# Side-chain changes in a minibinder against a frog phospholipid scramblase

A tryptophan flanked by glycines was the most distinctive residue of this site on a phospholipid scramblase from Anura, the frogs and toads. Its loop shared the site with a cysteine-bearing loop and an arginine-rich helix. All structures and binding outcomes described here were computed, and none came from an assay.

Target sequence: MTSPENKPSLEQPPSYSTIAPYAPPDQYPPVAQHLTTPIKGAIPGSEFLTQINQLSIREKFKVSQGWGRSFDVLTSDGQRIFQAEQNAHCCGPLFDVNIRDNSGNEVMVFMDSCKCSCSREMEVYWPQGHTVGYVTVHWNQMVTHMSVLNSTKQTVLLILGPSFRSAIFGSSCFEVKSTDEQHVVGAIRNENESVTVSFPLDLDVAIKAVLLGASFYLETIIYHQRRNVQRQRRRT

Starting minibinder, 78 residues: MTEKELIKALIEILEDILEEILDENEDIHDAMEAIRASGQAGTPEGKKELAFLKAQWMEKMEENRKLFPVYKKAVEMQ

Predicted structure:
């Protein structure tokens, strides 16, 4: 088996933070009063996502605060619905993004859960401590290949597109596909200064959140690849 | 020079300075990752070098921490 060539500027560390322990399962009283069981979209604060089929990620500042970066998350009409903060760590290439609503309440967390450089896995929480899905990144030098997983780690969608390295040269598009690869159901588009994800209106809101997480992960990898190229050019 | 022109000039200067600090921090991080990838991170010499590089990294982060609020305010004043 041929080991991949190391490239001196390519490993882009995601940020990582300690996640809170998951709560015990007894969340509802046993009494059959007017309290209803959760229904589809029962993630607290997620109801508005049922009405959304597109989100855009836009960085607030041209220059980062260290490795920490700040973003707005916008609907297709340009209305901000989330703010995002990417946390910086000096040691370890961990991905760590916190999403807040317009009131400042933390709602989602995207966190890299694999440190050993196996297949990379990002975990999606809504809220902190409650996993709603995962993104698995499969190593491939020629293409981007990611799997979108639900909370039980079943693959529900694929993301396919150009290699990360080729994606730094202008606009790029990553197709969101059914697991049989026969149907394109959405896209992640990396265009100057923003990343836009589209998906069906009736997609499970948990999976919409996972696709937003995947979009942040792609944005981060492409950003750091561009930084590496720019940094190497300035050395001369 | 108008106030708007002065603020724009300040933003450009600060962006150049902050980008250079980021470049240096990325170089330090790459040096630390090279030590980890070589398998030397657990050795006494590797631990010493990692601690030295981490201290340099933190010094650059402190420079950024001091300058970024000024940059942020200048951008907000545009």
């Amino acid at each position: 088996m041929t080991s991949p060539e190391n490239k001196p500027s390519l490993e882009q560390p995601p940020s990582y933070s300690t996640i809170a322990p998951y709560a015990p399962p007894d969340q509802y009283p046993p009494v059959a009063q007017h309290l209803t069981t959760p229904i589809k979209g029962a993630i607290p604060g997620s109801e508005f996502l049922t009405q959304i089929n597109q989100l855009s990620i836009r960085e607030k500042f041209k220059v980062s605060q260290g490795w920490g970066r700040s973003f707005d998350v916008l609907t297709s009409d340009g209305q901000r619905i989330f703010q995002a903060e990417q946390n910086a760590h000096c040691c370890g290439p961990l991905f760590d993004v916190n999403i807040r609503d317009n009131s400042g309440n933390e709602v989602m967390v995207f966190m890299d859960s694999c440190k050993c450089s196996c297949s990379r896995e990002m975990e999606v929480y809504w809220p902190q401590g409650h996993t709603v899905g995962y993104v698995t990144v499969h190593w491939n030098q020629m293409v981007t290949h990611m799997s979108v997983l639900n909370s039980t780690k079943q693959t529900v969608l694929l993301i396919l597109g150009p290699s990360f390295r080729s994606a730094i040269f202008g606009s790029s598009c990553f197709e969101v596909k059914s697991t049989d690869e026969q149907h394109v159901v959405g896209a992640i588009r990396n265009e100057n200064e923003s990343v836009t994800v589209s998906f069906p209106l009736d997609l499970d809101v948990a999976i919409k959140a996972v696709l937003l997480g995947a979009s942040f992960y792609l944005e981060t990898i492409i950003y750091h690849q561009r930084r590496n190229v720019q940094r190497q050019r300035r050395r001369t | 020079m108008t106030e708007k022109e002065l603020i724009k000039a300040l933003i450009e200067i600060l962006e150049d300075i902050l980008e250079e600090i980021l470049d240096e921090n990325e170089d330090i991080h790459d040096a630390m990752e090279a030590i980890r990838a070589s398998g030397q991170a657990g050795t006494p010499e590797g631990k010493k070098e990692l601690a030295f590089l981490k201290a340099q990294w933190m010094e650059k982060m402190e420079e950024n921490r001091k300058l970024f609020p000024v940059y942020k305010k200048a951008v907000e004043m545009q």

At the start, binder helix 1 presented acidic side chains to target R227, R231 and R234 and also touched the tryptophan, W67. Helix 2 lay against the target loops around F61 and C90. Each mutant was made from, and compared with, the best design so far, called the parent sequence.

## 1. Positions 19 and 54

Changing E to Y at position 19 and K to Q at position 54 decreased predicted affinity. On helix 1, E19 had formed salt bridges with target R227 and R234, whereas Y19 touched target V63 and hydrogen-bonded to the K62 backbone. On helix 2, Q54 kept the lysine's contact with target C90 but lost C91. The missing charge pairing was a plausible cause, although neither change was tested alone.

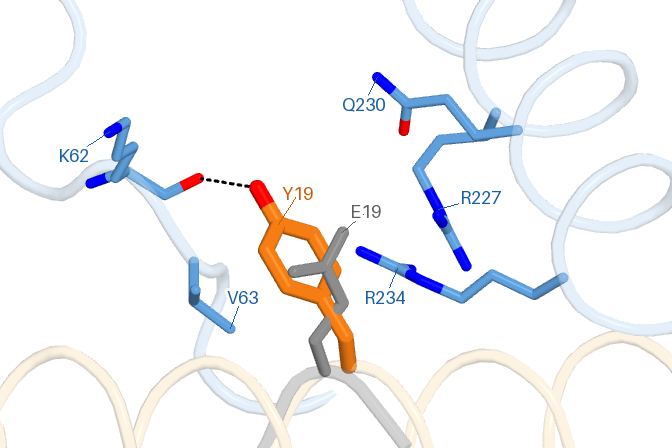
E to Y at binder position 19 near target K62, V63, R227 and R234, with the old side chain gray, the new one orange and target residues blue. Throughout, dashed lines are the polar contacts of just the one model drawn; the discussion ignores those that don't recur across predictions.

## 2. Positions 26 and 29

The combination of E to S at position 26 and H to W at position 29 was predicted to be tolerated, with no clear gain. S26 still touched target R231 but gave up W67 and the salt bridges to R227 and R231. W29 kept the histidine's contact with target W67 and added C91 and G92, which may have offset the loss. The starting design remained the parent sequence.

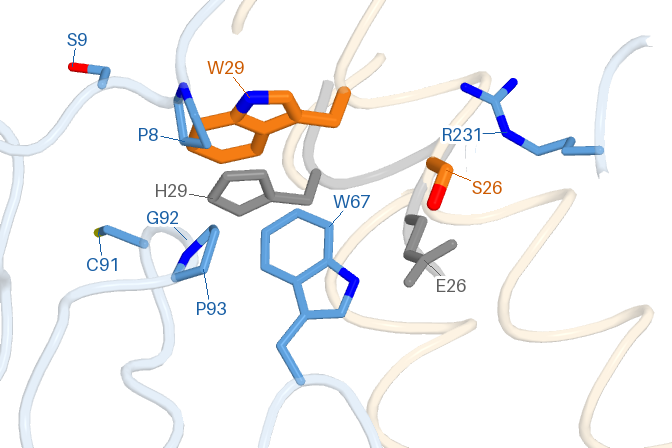
E to S at binder position 26 and H to W at position 29, with target W67, C91, G92 and R231.

## 3. Positions 18 and 25

With L to D at position 18 and N to I at position 25, computed binding went up. Like the leucine, D18 rested against target V63, but it also hydrogen-bonded to the side chain and backbone of S64. I25 settled against target W67, which the asparagine had only grazed. Binder N64 gained contacts with target S64 and G66, while binder F68 lost S64. Either the polar pairing or the nonpolar packing could have helped, and both changes were carried forward.

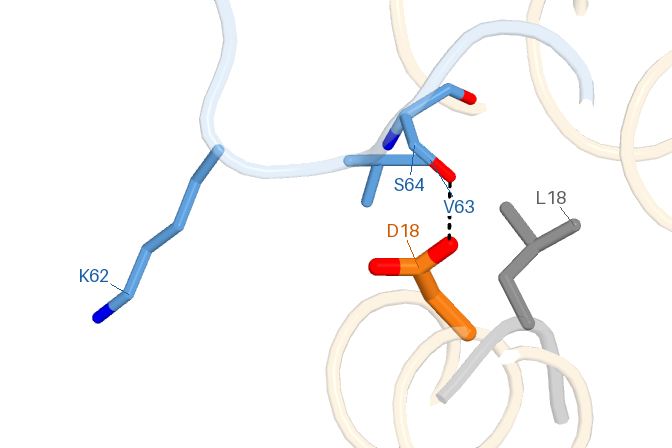
L to D at binder position 18, beside target K62, V63 and S64.

## 4. Position 15

The mutant with E to T at position 15 came out behind in the prediction. In the parent sequence, this helix 1 glutamate lay against target K62; threonine only brushed V63. The shorter side chain probably reached the loop less well, and its branched shape is also less suited to a helix.

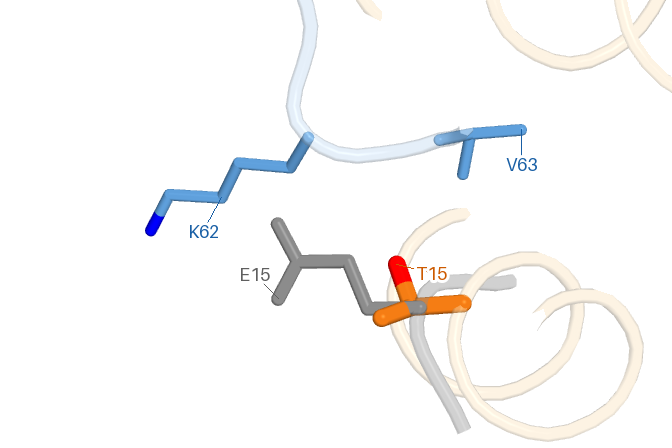
E to T at binder position 15, with target K62 and V63.

## 5. Positions 57 and 72

Predicted affinity decreased sharply after changing W to Y at position 57 and K to W at position 72. W57 had spanned target W67, H89 and C90, and K72 had leaned on target F61. The mutant could not be placed reliably, so its contacts were unknown. A smaller ring between the loops or crowding near target F61 might have been responsible.

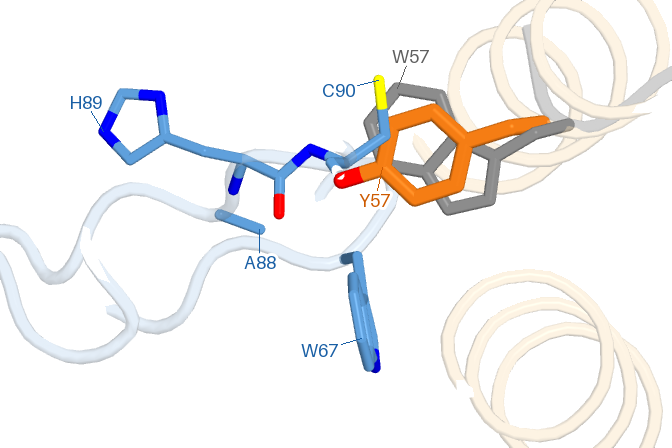
W to Y at binder position 57, overlaid on the pose of the parent sequence, with target W67, A88, H89 and C90.

## 6. Positions 18 and 25

Together, D to Q at position 18 and I to F at position 25 were predicted to be very damaging. D18 had hydrogen-bonded to target S64, and I25 had met target W67, but no trustworthy binding geometry emerged for their replacements. Glutamine added length and removed charge, while phenylalanine added bulk; either could have disturbed the fit along this loop.

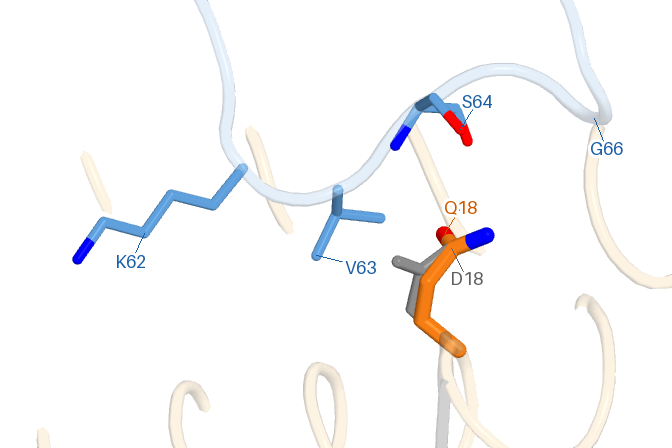
D to Q at binder position 18, with target K62, V63, S64 and G66.

## 7. Positions 23 and 68

Changing D to E at position 23 and F to N at position 68 sent computed binding far down. E23 retained the aspartate's contacts with target R231 and R234 but lost the salt bridge to R227, which binder E19 picked up. Binder F68 had covered target F61, V63 and Q65, whereas N68 scarcely reached Q65. Binder N64 and Y71 also lost hydrogen bonds. Uncovering the nonpolar patch seemed a likely cost, though the longer acid may have contributed.

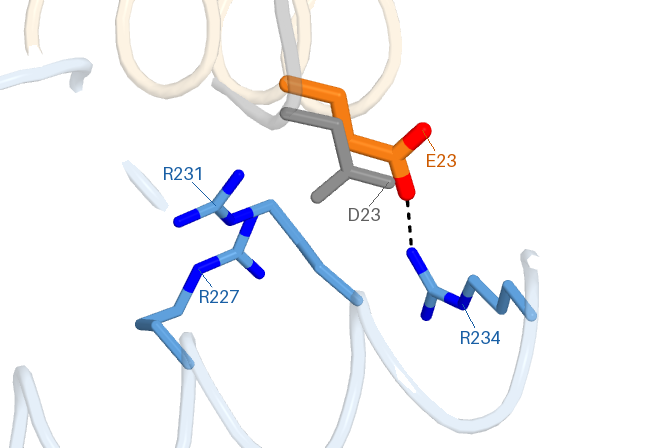
D to E at binder position 23, facing target R227, R231 and R234.

## 8. Positions 30 and 61

The mutant carrying D to N at position 30 and M to S at position 61 came out far behind in the prediction. Neutral N30 lost the salt bridge to target R231 and only skimmed that residue and N228. Binder S61 stayed against target G66 but lacked the methionine's contact with W67. Lost charge and lost packing could both have mattered, and a new contact between binder L22 and target W67 evidently did not compensate.

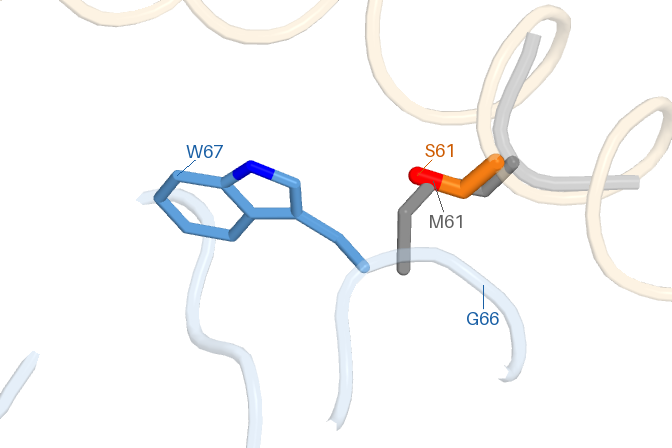
M to S at binder position 61, next to target G66 and W67.

## 9. Position 71

A single change, Y to R at position 71, increased predicted affinity. This helix 2 tyrosine had touched target F61 and V63 and hydrogen-bonded to the K62 backbone. Arginine kept V63 and bonded to the target S64 backbone instead, suggesting that a long, flexible donor suited the loop. The effects spread: binder L22 gained target G66 and binder V75 gained V63, while E15 and D18 on the binder lost some loop contacts. R71 joined the parent sequence.

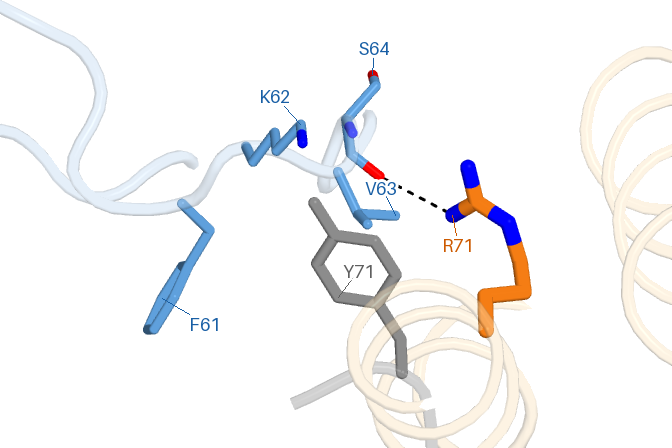
Y to R at binder position 71, alongside target F61, K62, V63 and S64.

## 10. Position 64

Changing N to Q at position 64 was predicted to be very harmful. The helix 2 asparagine had hydrogen-bonded to the backbone of target Q65, while glutamine made only glancing contact with Q65, G66 and W67. Both side chains carry an amide, so the extra methylene probably moved that group out of register.

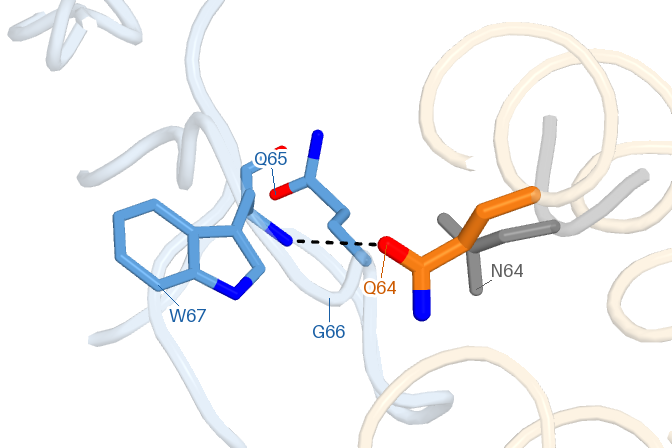
N to Q at binder position 64, with target Q65, G66 and W67.

## 11. Positions 57 and 64

With W to F at position 57 and N to Q at position 64, computed binding went down. F57 kept target W67 and C90 but lost the tryptophan's contacts with A88 and H89. Q64 bonded to the target backbone at W67 in place of Q65, and binder R71 lost target V63. The setback was smaller than with Q64 alone, perhaps because the smaller ring let glutamine find another partner. Neither change was kept.

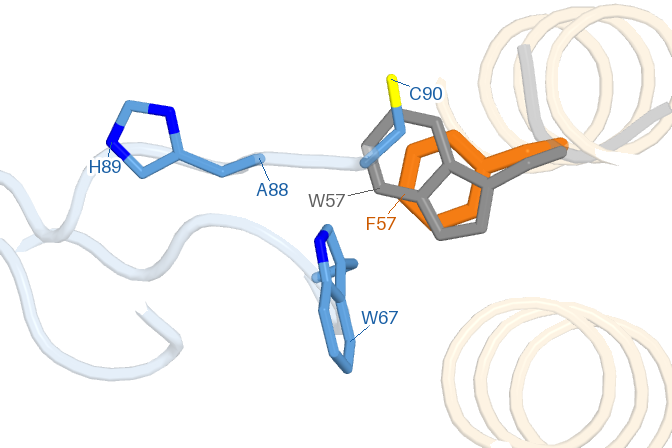
W to F at binder position 57, among target W67, A88, H89 and C90.

## 12. Positions 22 and 25

The pairing of L to F at position 22 and I to N at position 25 was predicted to be advantageous. L22 had touched target G66 and R227; F22 lay along the target helix against H224, R227, N228 and R231. The restored N25 gave up target W67 and had no lasting contact. Target R227 exchanged its salt bridges with binder D23 and E26 for one with D18, which also gained a hydrogen bond to target S64.

The broad aromatic face offered a plausible explanation, although the two changes were not separated. Both entered the parent sequence.

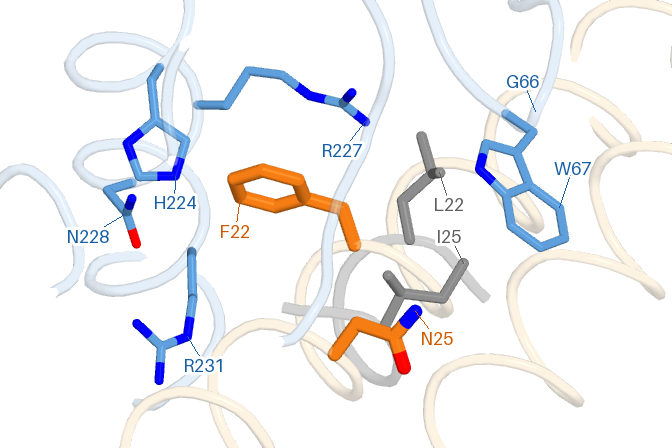
L to F at binder position 22 and I to N at position 25, with target W67, H224, R227, N228 and R231.

## 13. Position 22

Changing F to Q at position 22 greatly decreased predicted affinity. The mutant had no dependable pose from which to read new contacts. A flexible, polar amide presumably could not replace the ring's packing against target H224, N228 and the long side chains of R227 and R231.

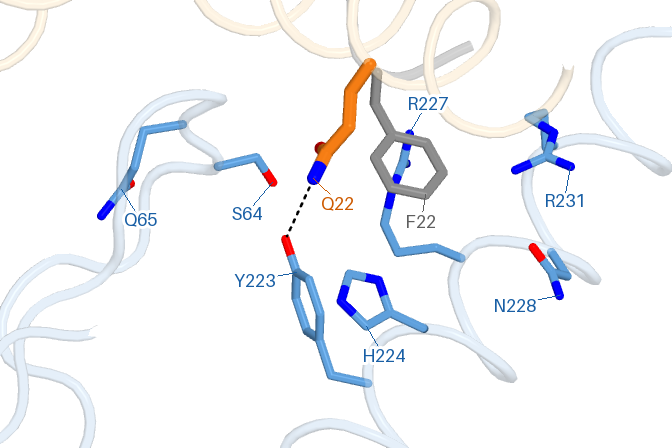
F to Q at binder position 22, with target H224, R227, N228 and R231.

## 14. Positions 26 and 29

Computed binding went down steeply with E to D at position 26 and H to R at position 29. In the parent sequence, E26 hydrogen-bonded to target H224 and N228, while H29 hardly met target C90. The mutant's placement was too uncertain to interpret. Aspartate may have been too short for those bonds, or arginine may have been unwelcome near a positively charged surface.

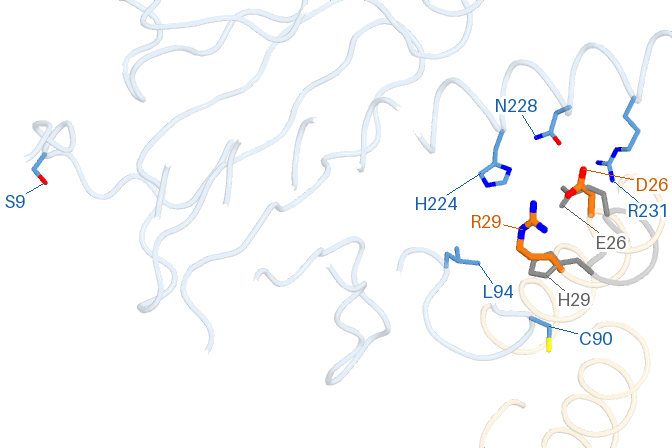
E to D at binder position 26 and H to R at position 29, with target C90, H224, N228 and R231.

## 15. Position 29

On its own, H to W at position 29 came out far behind in the prediction. Where histidine had only grazed target C90, tryptophan reached C91, G92 and P93. However, binder W57 lost target H89 and C90, so the new packing may have displaced a more useful interaction. The same change had been tolerated in mutant 2, alongside S26 and in a different parent sequence, suggesting that its effect depended on its surroundings.

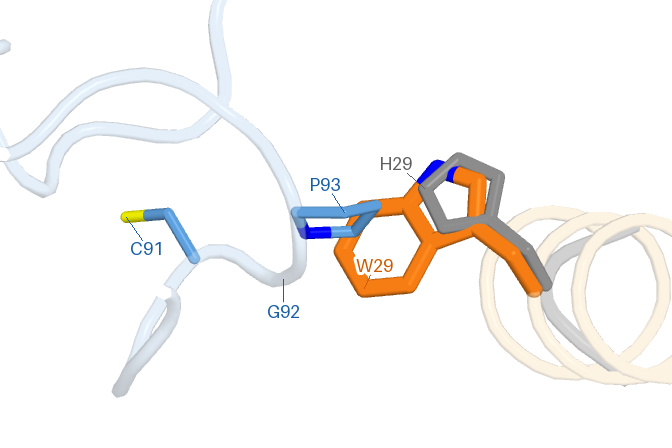
H to W at binder position 29, with the earlier binder overlaid on the new pose beside target C91, G92 and P93.

## The final design

Mutant 12 was the best overall, with a confidently modelled interface and far better predicted binding than the start. Its net changes were L to D at position 18, L to F at position 22 and Y to R at position 71.

Final sequence: MTEKELIKALIEILEDIDEEIFDENEDIHDAMEAIRASGQAGTPEGKKELAFLKAQWMEKMEENRKLFPVRKKAVEMQ

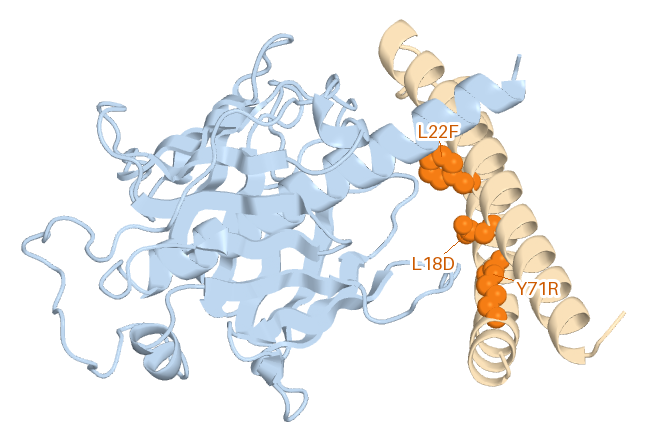
The final complex, with the target pale blue, the binder pale orange and side chains that differ from the start as orange spheres.

## What the predictions favored

Against the target's arginine-rich helix, the predictions favored an aromatic residue surrounded by acids. Binder F22 supplied the ring, while D18, E19, D23, D27 and D30 paired with the arginines and E26 hydrogen-bonded to target H224 and N228.

Along the loops, they favored polar side chains of suitable reach: binder E15, D18 and R71 around target S64, and the short amide of binder N64 beside target G66. Large nonpolar residues completed the interface, with binder W57 on target A88 to C90, binder M61 on target W67, and binder F68 on target F61 and V63. Position 25 needed no steady contact.

The clearest changes to avoid, each tested alone, were glutamine at binder position 22 or 64, threonine at 15 and, in the final background, tryptophan at 29. Mutants that neutralized or resized the acids, or shrank the nonpolar residues of helix 2, also generally lost predicted affinity, although those changes came in pairs and their individual costs remained uncertain.